Student: The target is a phosphatase with this sequence: MTAAPTRDELRDHLLTHRIAGAVATPREDNLRKYAMFAERDPYHLFGLEPERVWTQGDVIKLMADRAGVSADPKFRAGQDHIDVDLTLDGLDRFADRLGVARERRQRVLVATGHPSTLLAVHLAFATGLREAGCEVIEAGAGWSYQASAQVGRKRRSIAYFGGVGVTAEGGSLVHTHSARPIRAALASLAGDGEPLPDLVVADHGWCGGAGQTGIDAIGFADSNDPALFIGEAEGMVQVAVPLDDGIAPRHYTPMSRYVLARAGLSGAL

The starting binder is this nanobody: QVQLQESGGGLVQPGGSLRLSCAASGTIADIETMGWYRQAPGKERELVASISRNDDVYYAESVEGRFTISRDNVKNTLYLQMNSLKPEDTAMYYCRDQPYNSWGQGTQVTVSS

Predicted starting complex, target first:
């Protein structure tokens, strides 16, 4: 059994592997995505419907405050940043909300729109919650929809791996921003007369779509994905943790151990 | 720079179908999102449907279940299949390359008996 890192050990780990600090996501990609969000491009909204008007300038200011990207609108290209202390503070808030779920034995839906990098992290959370007596919900399993226009094109469906919801297509797990899976999962619960989740632990459209519905939602987001931070500012998302979500999966293990320990959850699988 | 050209509009009876095409002058495979917008007289231009490079598809509530967006990355063409057309669908239809803010000239769709 490997002990959870201290906060300082985790800080050094996050910086070393560029999960925070000088991250791979460049300034010009951040700015382009903030502009697309400001134009309410659905791919960048993650199923959220912000109530206020957010200009690109407003998004830059928010992301500087919540993720630590450069606030300078004249900085147009190059190395941007995620403030590791904002990442750590977000992980603490994320873990504290998991601790509430543990104490109350809540109904939790765990999911990811980025399974290639985040499946194992979310599996650790789902396992810990289940072992602590929470109900880990697998709603909408097998629900499917046509992503492609043509008849005979591959369908996408909800699948669960160890209590973690993902989107599958043709035997593969796909990266998706869509909120359609979470909406279908919630509709399935309602159709079966089951209560909604108390908490959704996710990212991308799983997280944003849940938050839009009024369910407590906590999740991770990269610096080029402002939606969850906007949702947090408007009270639809309870915790948005800034981090690079495209890192090799094994490097998130110290982070998940830190979160589980702080939440009072076992990390044992 | 990508130039966009819409086609396939026309006059159709309620309940009918049309297929719109948007031919691009260059590659569309790496474009983050593309979409169809429409503008009826006296109204603001509204998003009808969009598709991302990883095939996330989005529809306006008024067209969901009736319209289908698709793309062909070999032909560099975006499509909108419109079924069960209603008089309310009457508008000028535009395709858009969101990241580069490129628009086509539009194609008119008119639904009347």
């Amino acid at each position: 059994m490997t002990a959870a890192p201290t906060r300082d050990e985790l800080r050094d780990h996050l910086l070393t592997h560029r999960i925070a600090g000088a991250v791979a996501t460049p300034r010009e990609d951040n700015l382009r995505k903030y502009a697309m969000f400001a134009e309410r491009d659905p791919y960048h909204l993650f199923g959220l419907e912000p109530e206020r008007v957010w200009t690109q300038g407003d998004v830059i200011k928010l992301m500087a405050d919540r993720a630590g990207v450069s606030a300078d609108p004249k900085f147009r290209a190059g190395q941007d940043h995620i403030d590791v202390d904002l990442t750590l503070d977000g992980l603490d808030r994320f873990a504290d909300r998991l601790g509430v779920a543990r104490e109350r034995r809540q109904r939790v839906l765990v999911a990811t729109g980025h399974p290639s990098t985040l499946l194992a992290v979310h599996l650790a959370f789902a396992t810990g919650l289940r072992e602590a007596g929470c109900e880990v919900i697998e709603a909408g399993a097998g629900w499917s929809y046509q992503a492609s226009a043509q008849v005979g094109r591959k369908r996408r469906s909800i699948a669960y791996f160890g209590g973690v919801g993902v989107t599958a297509e043709g035997g593969s797990l796909v990266h998706t921003h869509s909120a359609r899976p979470i909406r279908a999962a919630l509709a399935s619960l309602a159709g079966d007369g089951e209560p909604l989740p108390d908490l959704v632990v996710a990212d991308h459209g799983w997280c944003g779509g849940a938050g839009q519905t009024g369910i407590d939602a906590i999740g991770f987001a990269d610096s080029n994905d402002p939606a969850l931070f906007i949702g947090e500012a408007e009270g639809m998302v309870q915790v948005a943790v800034p981090l690079d979500d495209g890192i090799a999966p094994r490097h998130y293990t110290p982070m998940s151990r830190y979160v589980l320990a702080r939440a009072g959850l076992s990390g044992a699988l | 720079q990508v130039q966009l050209q819409e086609s396939g509009g026309g006059l159709v009876q309620p309940g009918g179908s049309l297929r719109l095409s948007c031919a691009a002058s260059g590659t569309i495979a790496d474009i983050e999102t593309m979409g169809w917008y429409r503008q009826a007289p006296g109204k603001e231009r509204e998003l009808v449907a969009s598709i991302s490079r990883n095939d996330d598809v989005y529809y306006a509530e008024s067209v969901e279940g009736r319209f289908t967006i698709s793309r062909d990355n070999v032909k560099n063409t975006l499509y909108l299949q419109m079924n069960s057309l209603k008089p309310e669908d009457t508008a000028m239809y535009y395709c858009r390359d969101q990241p580069y803010n490129s628009w086509g000239q539009g194609t008119q769709v008119t639904v009347s008996s």

Where do they meet?

Tutor: The target offers helical residues, including Arg32, Lys33, Met36, Glu39, Pro42 and Tyr43, along with Arg156 on a strand and loops bearing Asp41, Ala147 to Gln150, Arg153 and His175 to Ser178. Numbering is sequential along each chain, with no antibody scheme. All structures and binding effects here are computed, and none is measured.

Student: Binder Tyr58, in CDR2, rests against target Pro42 and Tyr43. Is p.Tyr58Met predicted to bind more strongly than the starting design?

Tutor: No, predicted binding weakens greatly. Met58 keeps target Pro42 but loses Tyr43, as do binder Glu32 and Asn54. A flexible chain probably cannot replace the broad aromatic face.

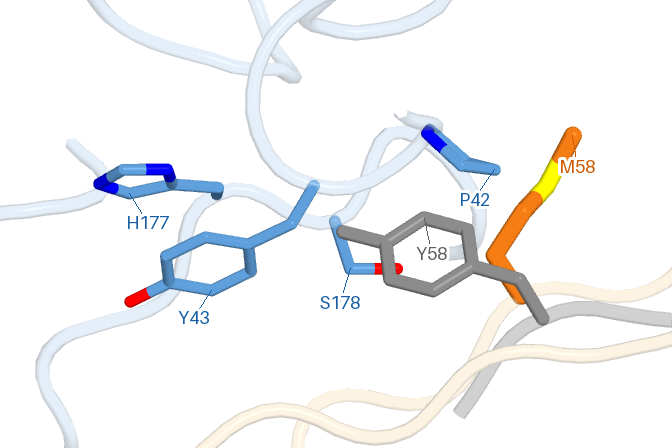
Binder p.Tyr58Met near target Pro42 and Tyr43, with the old side chain gray, the new one orange and target residues blue. In every panel, a dashed line is a polar contact in that particular model; the text counts only contacts that most of the models share.

Student: Binder Asp56, in CDR2, forms a salt bridge with target Arg156, hydrogen-bonds to Thr176 and the His177 backbone, and lies against Tyr43 and Thr176. Briefly: p.Asp56Asn and predicted binding?

Tutor: It impairs it severely, leaving no reliable placement on the target. Asparagine is nearly the same shape but neutral, which suggests that the carboxylate matters.

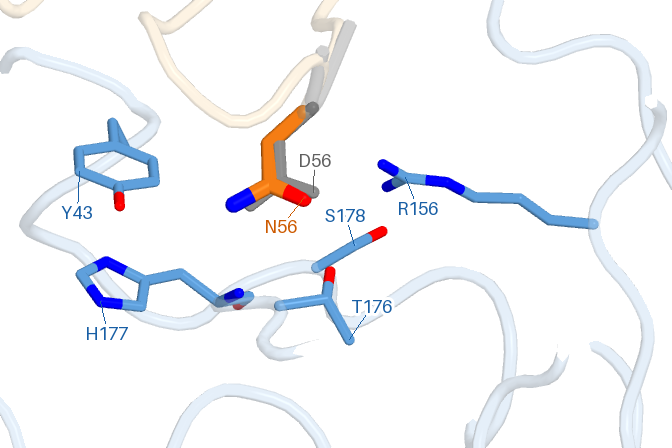
Binder p.Asp56Asn, overlaid on the earlier pose, near target Arg156, Thr176 and His177.

Student: Binder Thr33, in CDR1, hydrogen-bonds to target Asp41 and touches Tyr43. Binder Asn54, in CDR2, bonds to target Tyr43 and, through a backbone hydrogen bond, Arg156. True or false: with p.Thr33Phe, p.Asn54Ser and p.Asp56Asn, the binder is predicted to bind less well.

Tutor: True, far less well, and its position is uncertain. Since p.Asp56Asn is so damaging alone, the other two mutations cannot be judged.

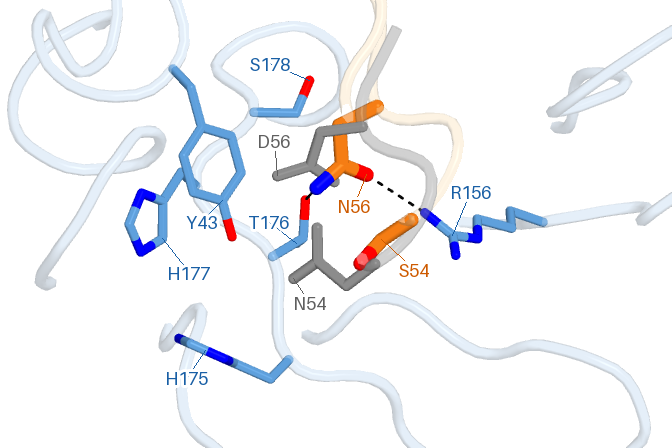
Binder p.Asp56Asn and p.Asn54Ser near target Tyr43, Arg156 and Thr176.

Student: Binder Ser52, in CDR2, sits against target Tyr43. Explain how p.Ser52Phe changes predicted binding.

Tutor: It erodes it sharply. Phe52 still meets target Tyr43, but binder Glu32, Thr33 and Asp56 lose packing against target Tyr43, Asp41 and Thr176, respectively. The ring probably crowds a tight spot.

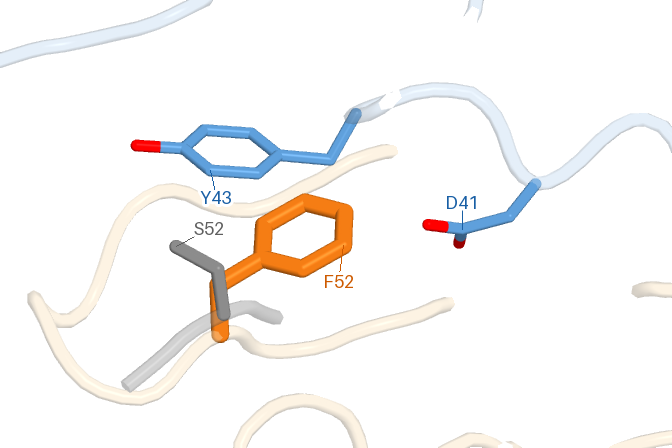
Binder p.Ser52Phe near target Asp41 and Tyr43.

Student: Binder Ser50, in CDR2, only grazes target Pro42. Does p.Ser50Leu bring stronger predicted binding?

Tutor: No, it is expected to weaken. Leu50 does settle against target Pro42, but binder Thr33 stops packing against target Asp41. The added bulk may disturb its neighbours.

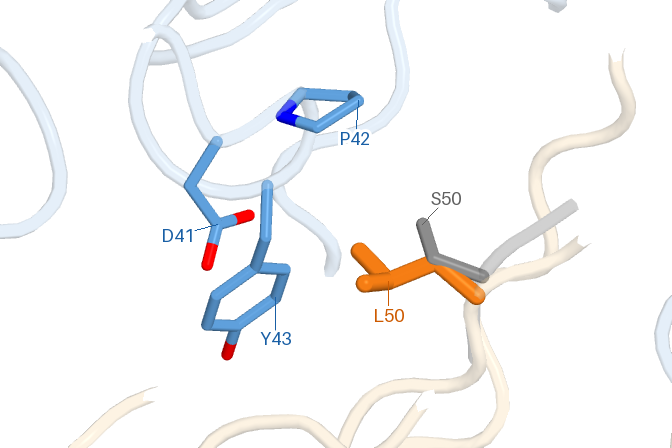
Binder p.Ser50Leu near target Asp41, Pro42 and Tyr43.

Student: Binder Arg96, in CDR3, forms a salt bridge with target Glu39. Briefly: p.Arg96Tyr and modelled binding?

Tutor: It impairs it greatly. Tyr96 finds no lasting contact with the target, so the likely cost is the lost charge pair.

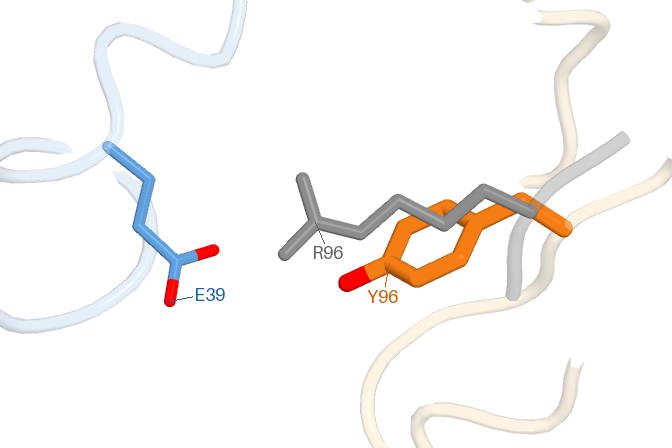
Binder p.Arg96Tyr near target Glu39.

Student: Binder Asn54, Asp56 and Tyr58 together engage target Pro42, Tyr43, Arg156, Thr176 and His177. True or false: p.Asn54Asp, p.Asp56Gly and p.Tyr58Val together lower predicted binding.

Tutor: True, by a wide margin, and no dependable pose emerges. Losing both the carboxylate at 56 and the ring at 58 is a plausible cause, though no mutation is isolated.

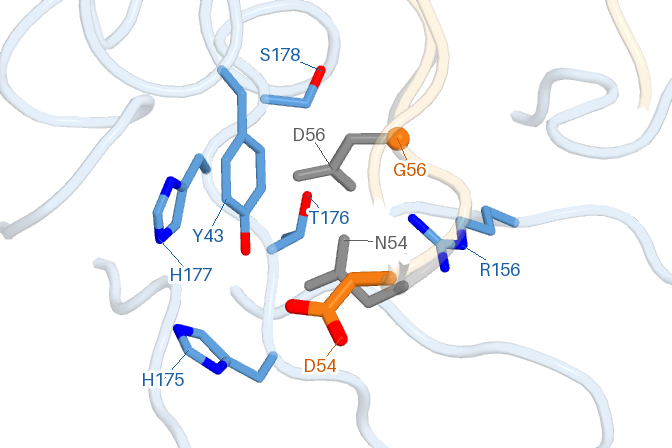
Binder p.Asn54Asp and p.Asp56Gly, overlaid on the earlier pose, near target Arg156, His175 and Thr176.

Student: Binder Thr33 touches target Tyr43 and hydrogen-bonds to Asp41. How does p.Thr33Met change predicted binding?

Tutor: It erodes it. Met33 reaches target Met36 and Tyr43 but gives up Asp41, while binder Glu32 and Asn54 lose their contacts with target Tyr43. The long chain may fit awkwardly there.

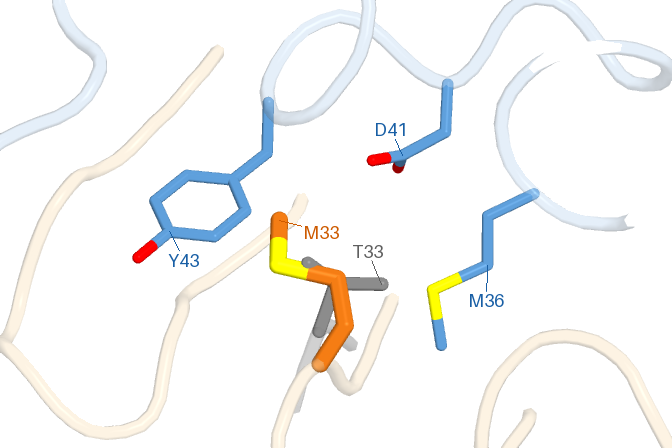
Binder p.Thr33Met near target Met36, Asp41 and Tyr43.

Student: Take the same threonine, beside target Asp41 and Tyr43. Is p.Thr33Leu predicted to strengthen binding?

Tutor: Yes, and this variant replaces the starting design as the current lead. Leu33 lies against target Tyr43. As with methionine, the bond from position 33 to target Asp41 disappears, as does binder Asn54's bond to target Tyr43. Here, though, binder Glu32 stays on target Tyr43, binder Gln98 bonds to target Asp41, and binder Asp55 meets target Arg153. Leucine's compact, branched shape probably fits better, even though binder Glu32 now nears the like-charged target Asp29.

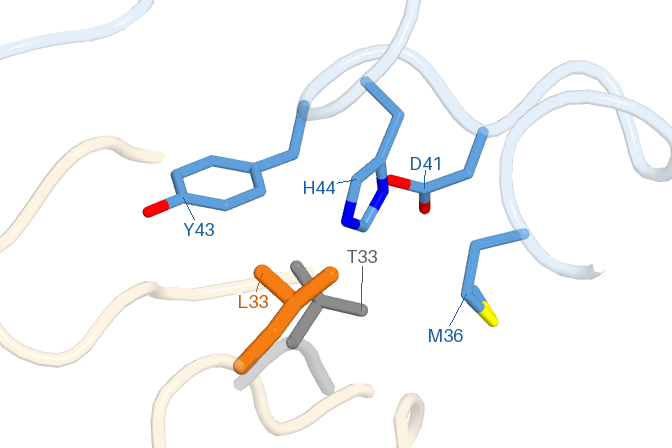
Binder p.Thr33Leu near target Met36, Asp41 and Tyr43.

Student: In the current lead, binder Asn54 retains its backbone hydrogen bond with target Arg156. Briefly: p.Asn54Asp and predicted binding?

Tutor: It improves it, and joins p.Thr33Leu in the current lead. Asp54 keeps that bond and adds one to target His175. A carboxylate is a good hydrogen-bond acceptor and may also suit the nearby positive charge of target Arg156.

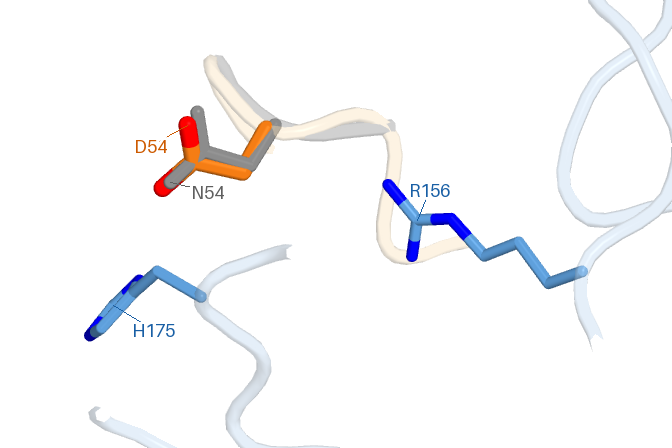
Binder p.Asn54Asp near target Arg156 and His175.

Student: Binder Gln98, in CDR3, touches target Met36 and hydrogen-bonds to Asp41. True or false: with p.Gln98Asn, predicted binding falls below the current lead's.

Tutor: False; it is about the same, and the mutation is not kept. Asn98 holds target Met36 but loses Asp41, while binder Pro99 and Tyr100 gain contacts with target Arg32. These changes may cancel out.

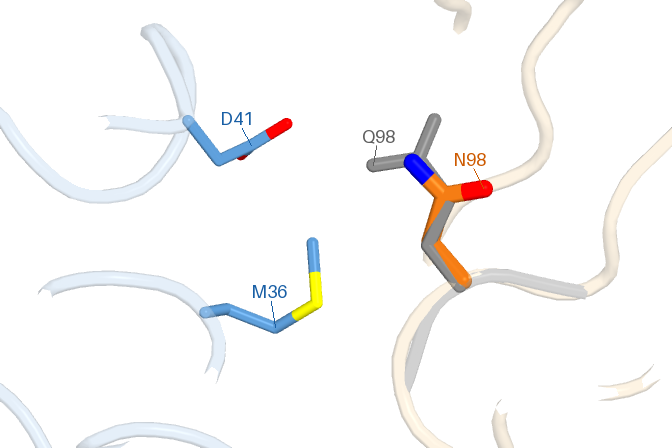
Binder p.Gln98Asn near target Met36 and Asp41.

Student: Beside binder Gln98 and those same contacts, Pro99 brushes target Arg32 and Tyr100 rests against it. How do p.Gln98Asn, p.Pro99Asp and p.Tyr100Lys together change predicted binding?

Tutor: They boost it, and all three enter the current lead. Asn98 touches target Met36 and makes a backbone hydrogen bond with Arg32. Asp99 hardly reaches that arginine, and Lys100 has no persistent partner. Elsewhere, binder Glu32 bonds to target Tyr43, binder Asp55 bonds to target Ser148, and binder Asp54 packs against target His175. The binder may be seating itself better, but no single mutation can take the credit.

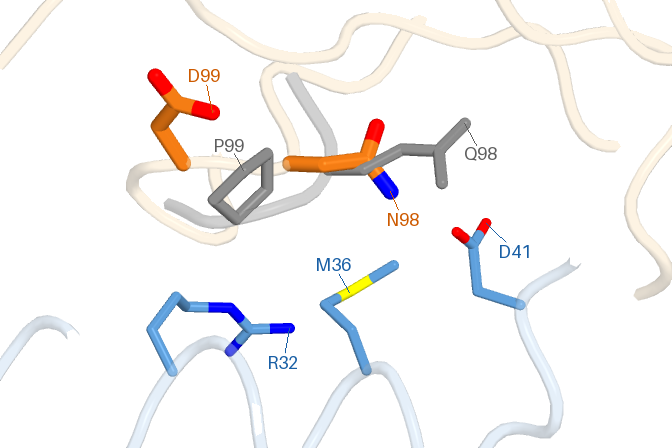
Binder p.Gln98Asn and p.Pro99Asp near target Arg32, Met36 and Asp41.

Student: Binder Asp56 still engages target Tyr43, Arg156, Thr176 and His177. Is p.Asp56Tyr predicted to bind more strongly than the current lead?

Tutor: No, far more weakly. Tyr56 touches target Tyr43 and Ser178, but the salt bridge and hydrogen bonds vanish, and binder Tyr58 loses target Tyr43. Added packing apparently cannot replace that polar network.

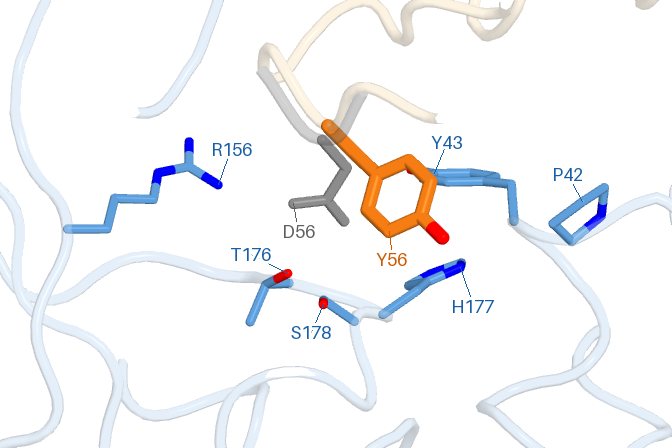
Binder p.Asp56Tyr near target Tyr43, Arg156 and Ser178.

Student: Binder Glu32, in CDR1, pairs with target Lys33, bonds to Tyr43 and sits near Asp29. Binder Asp56 has its usual partners, and Asp99 skims target Arg32. Briefly: p.Glu32Phe, p.Asp56Ala and p.Asp99Thr, and predicted binding?

Tutor: They impair it severely, with no trustworthy binding arrangement. Two salt-bridging residues go at once, and losing Asp56 might suffice, so this says little about the other positions.

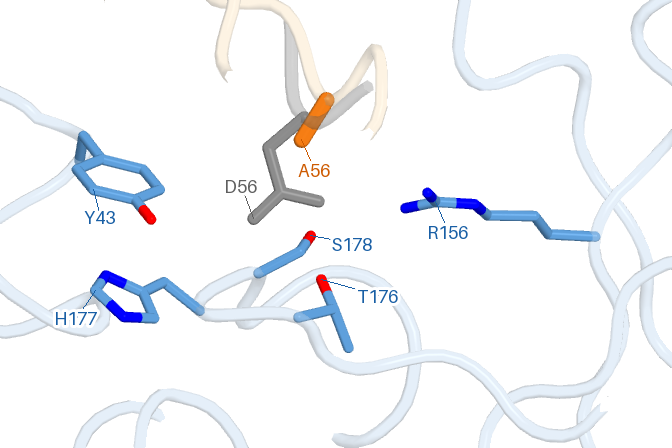
Binder p.Asp56Ala, overlaid on the earlier pose, near target Arg156, Thr176 and His177.

Student: Again take binder Asp56, bonded to target Arg156, Thr176 and His177. True or false: with p.Asp56Ser, the binder is expected to bind less well.

Tutor: True, much less well. Ser56 keeps only a hydrogen bond to target Thr176, and binder Asp54 shifts from target His175 to Thr176. A hydroxyl seems unable to stand in for the charged group.

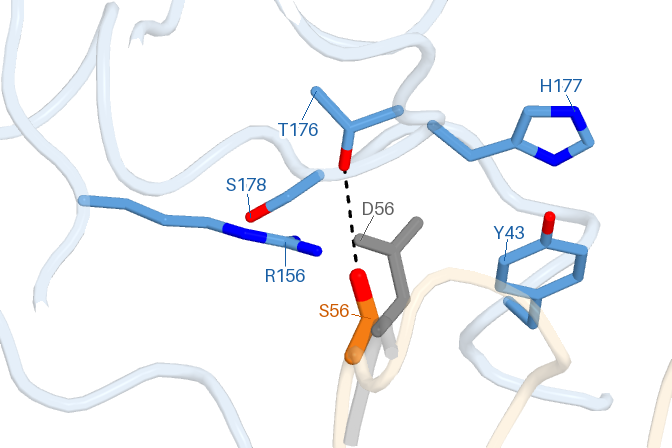
Binder p.Asp56Ser near target Arg156, Thr176 and His177.

Student: Binder Asp55, in CDR2, bonds to target Ser148 and pairs with Arg153. Binder Asp56 pairs with target Arg156, and binder Asn98 meets target Arg32 and Met36. How do p.Asp55Tyr, p.Asp56Leu and p.Asn98Val change predicted binding?

Tutor: They erode it heavily, and the binder cannot be placed with confidence. Removing two acids that face arginines probably contributes, but the individual effects cannot be separated.

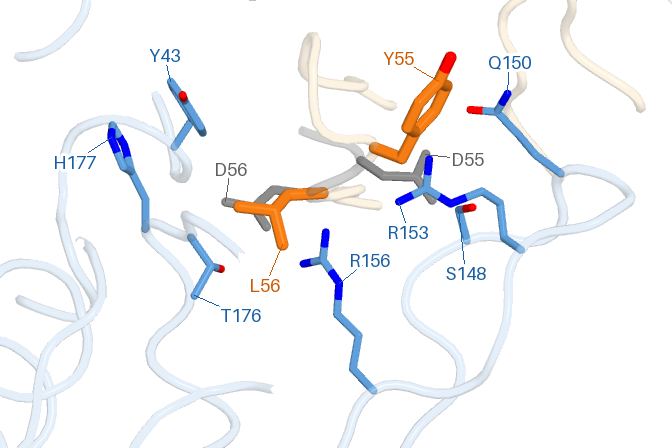
Binder p.Asp56Leu and p.Asp55Tyr, overlaid on the earlier pose, near target Ser148, Arg153 and Arg156.

Student: Which design comes out best overall?

Tutor: The one carrying p.Thr33Leu, p.Asn54Asp, p.Gln98Asn, p.Pro99Asp and p.Tyr100Lys. It is predicted to bind far better than the start, with a confidently modelled interface.

Its sequence is: QVQLQESGGGLVQPGGSLRLSCAASGTIADIELMGWYRQAPGKERELVASISRDDDVYYAESVEGRFTISRDNVKNTLYLQMNSLKPEDTAMYYCRDNDKNSWGQGTQVTVSS

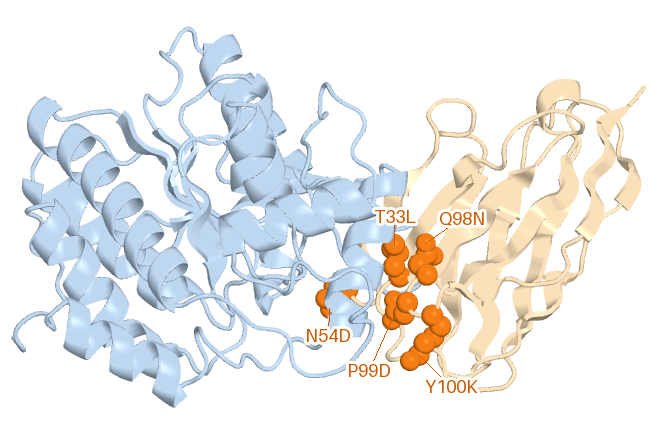
The whole final complex, with the target pale blue, the binder pale orange and side chains that differ from the start as orange spheres.

Student: So what does this target want from a binder?

Tutor: The predictions favor an acidic CDR2 facing target Arg153, Arg156 and His175 to His177. Binder Asp56 is central, since every variant replacing it fares far worse. Binder Asp54 helps, and Asp55 adds a salt bridge, though it is never changed alone.

Around target Pro42 and Tyr43, they favor the binder's aromatic Tyr58, branched Leu33 and small serines at 50 and 52. Along the helical patch, they favor binder Arg96 opposite target Glu39, and Asn98, Asp99 and Lys100 as a set. Binder Glu32 pairs with target Lys33, but its own contribution is not isolated.

They argue against neutralizing binder positions 56 or 96, putting methionine at 33 or 58, and adding bulk at 50 or 52, where a larger side chain can touch the target while costing its neighbours their contacts.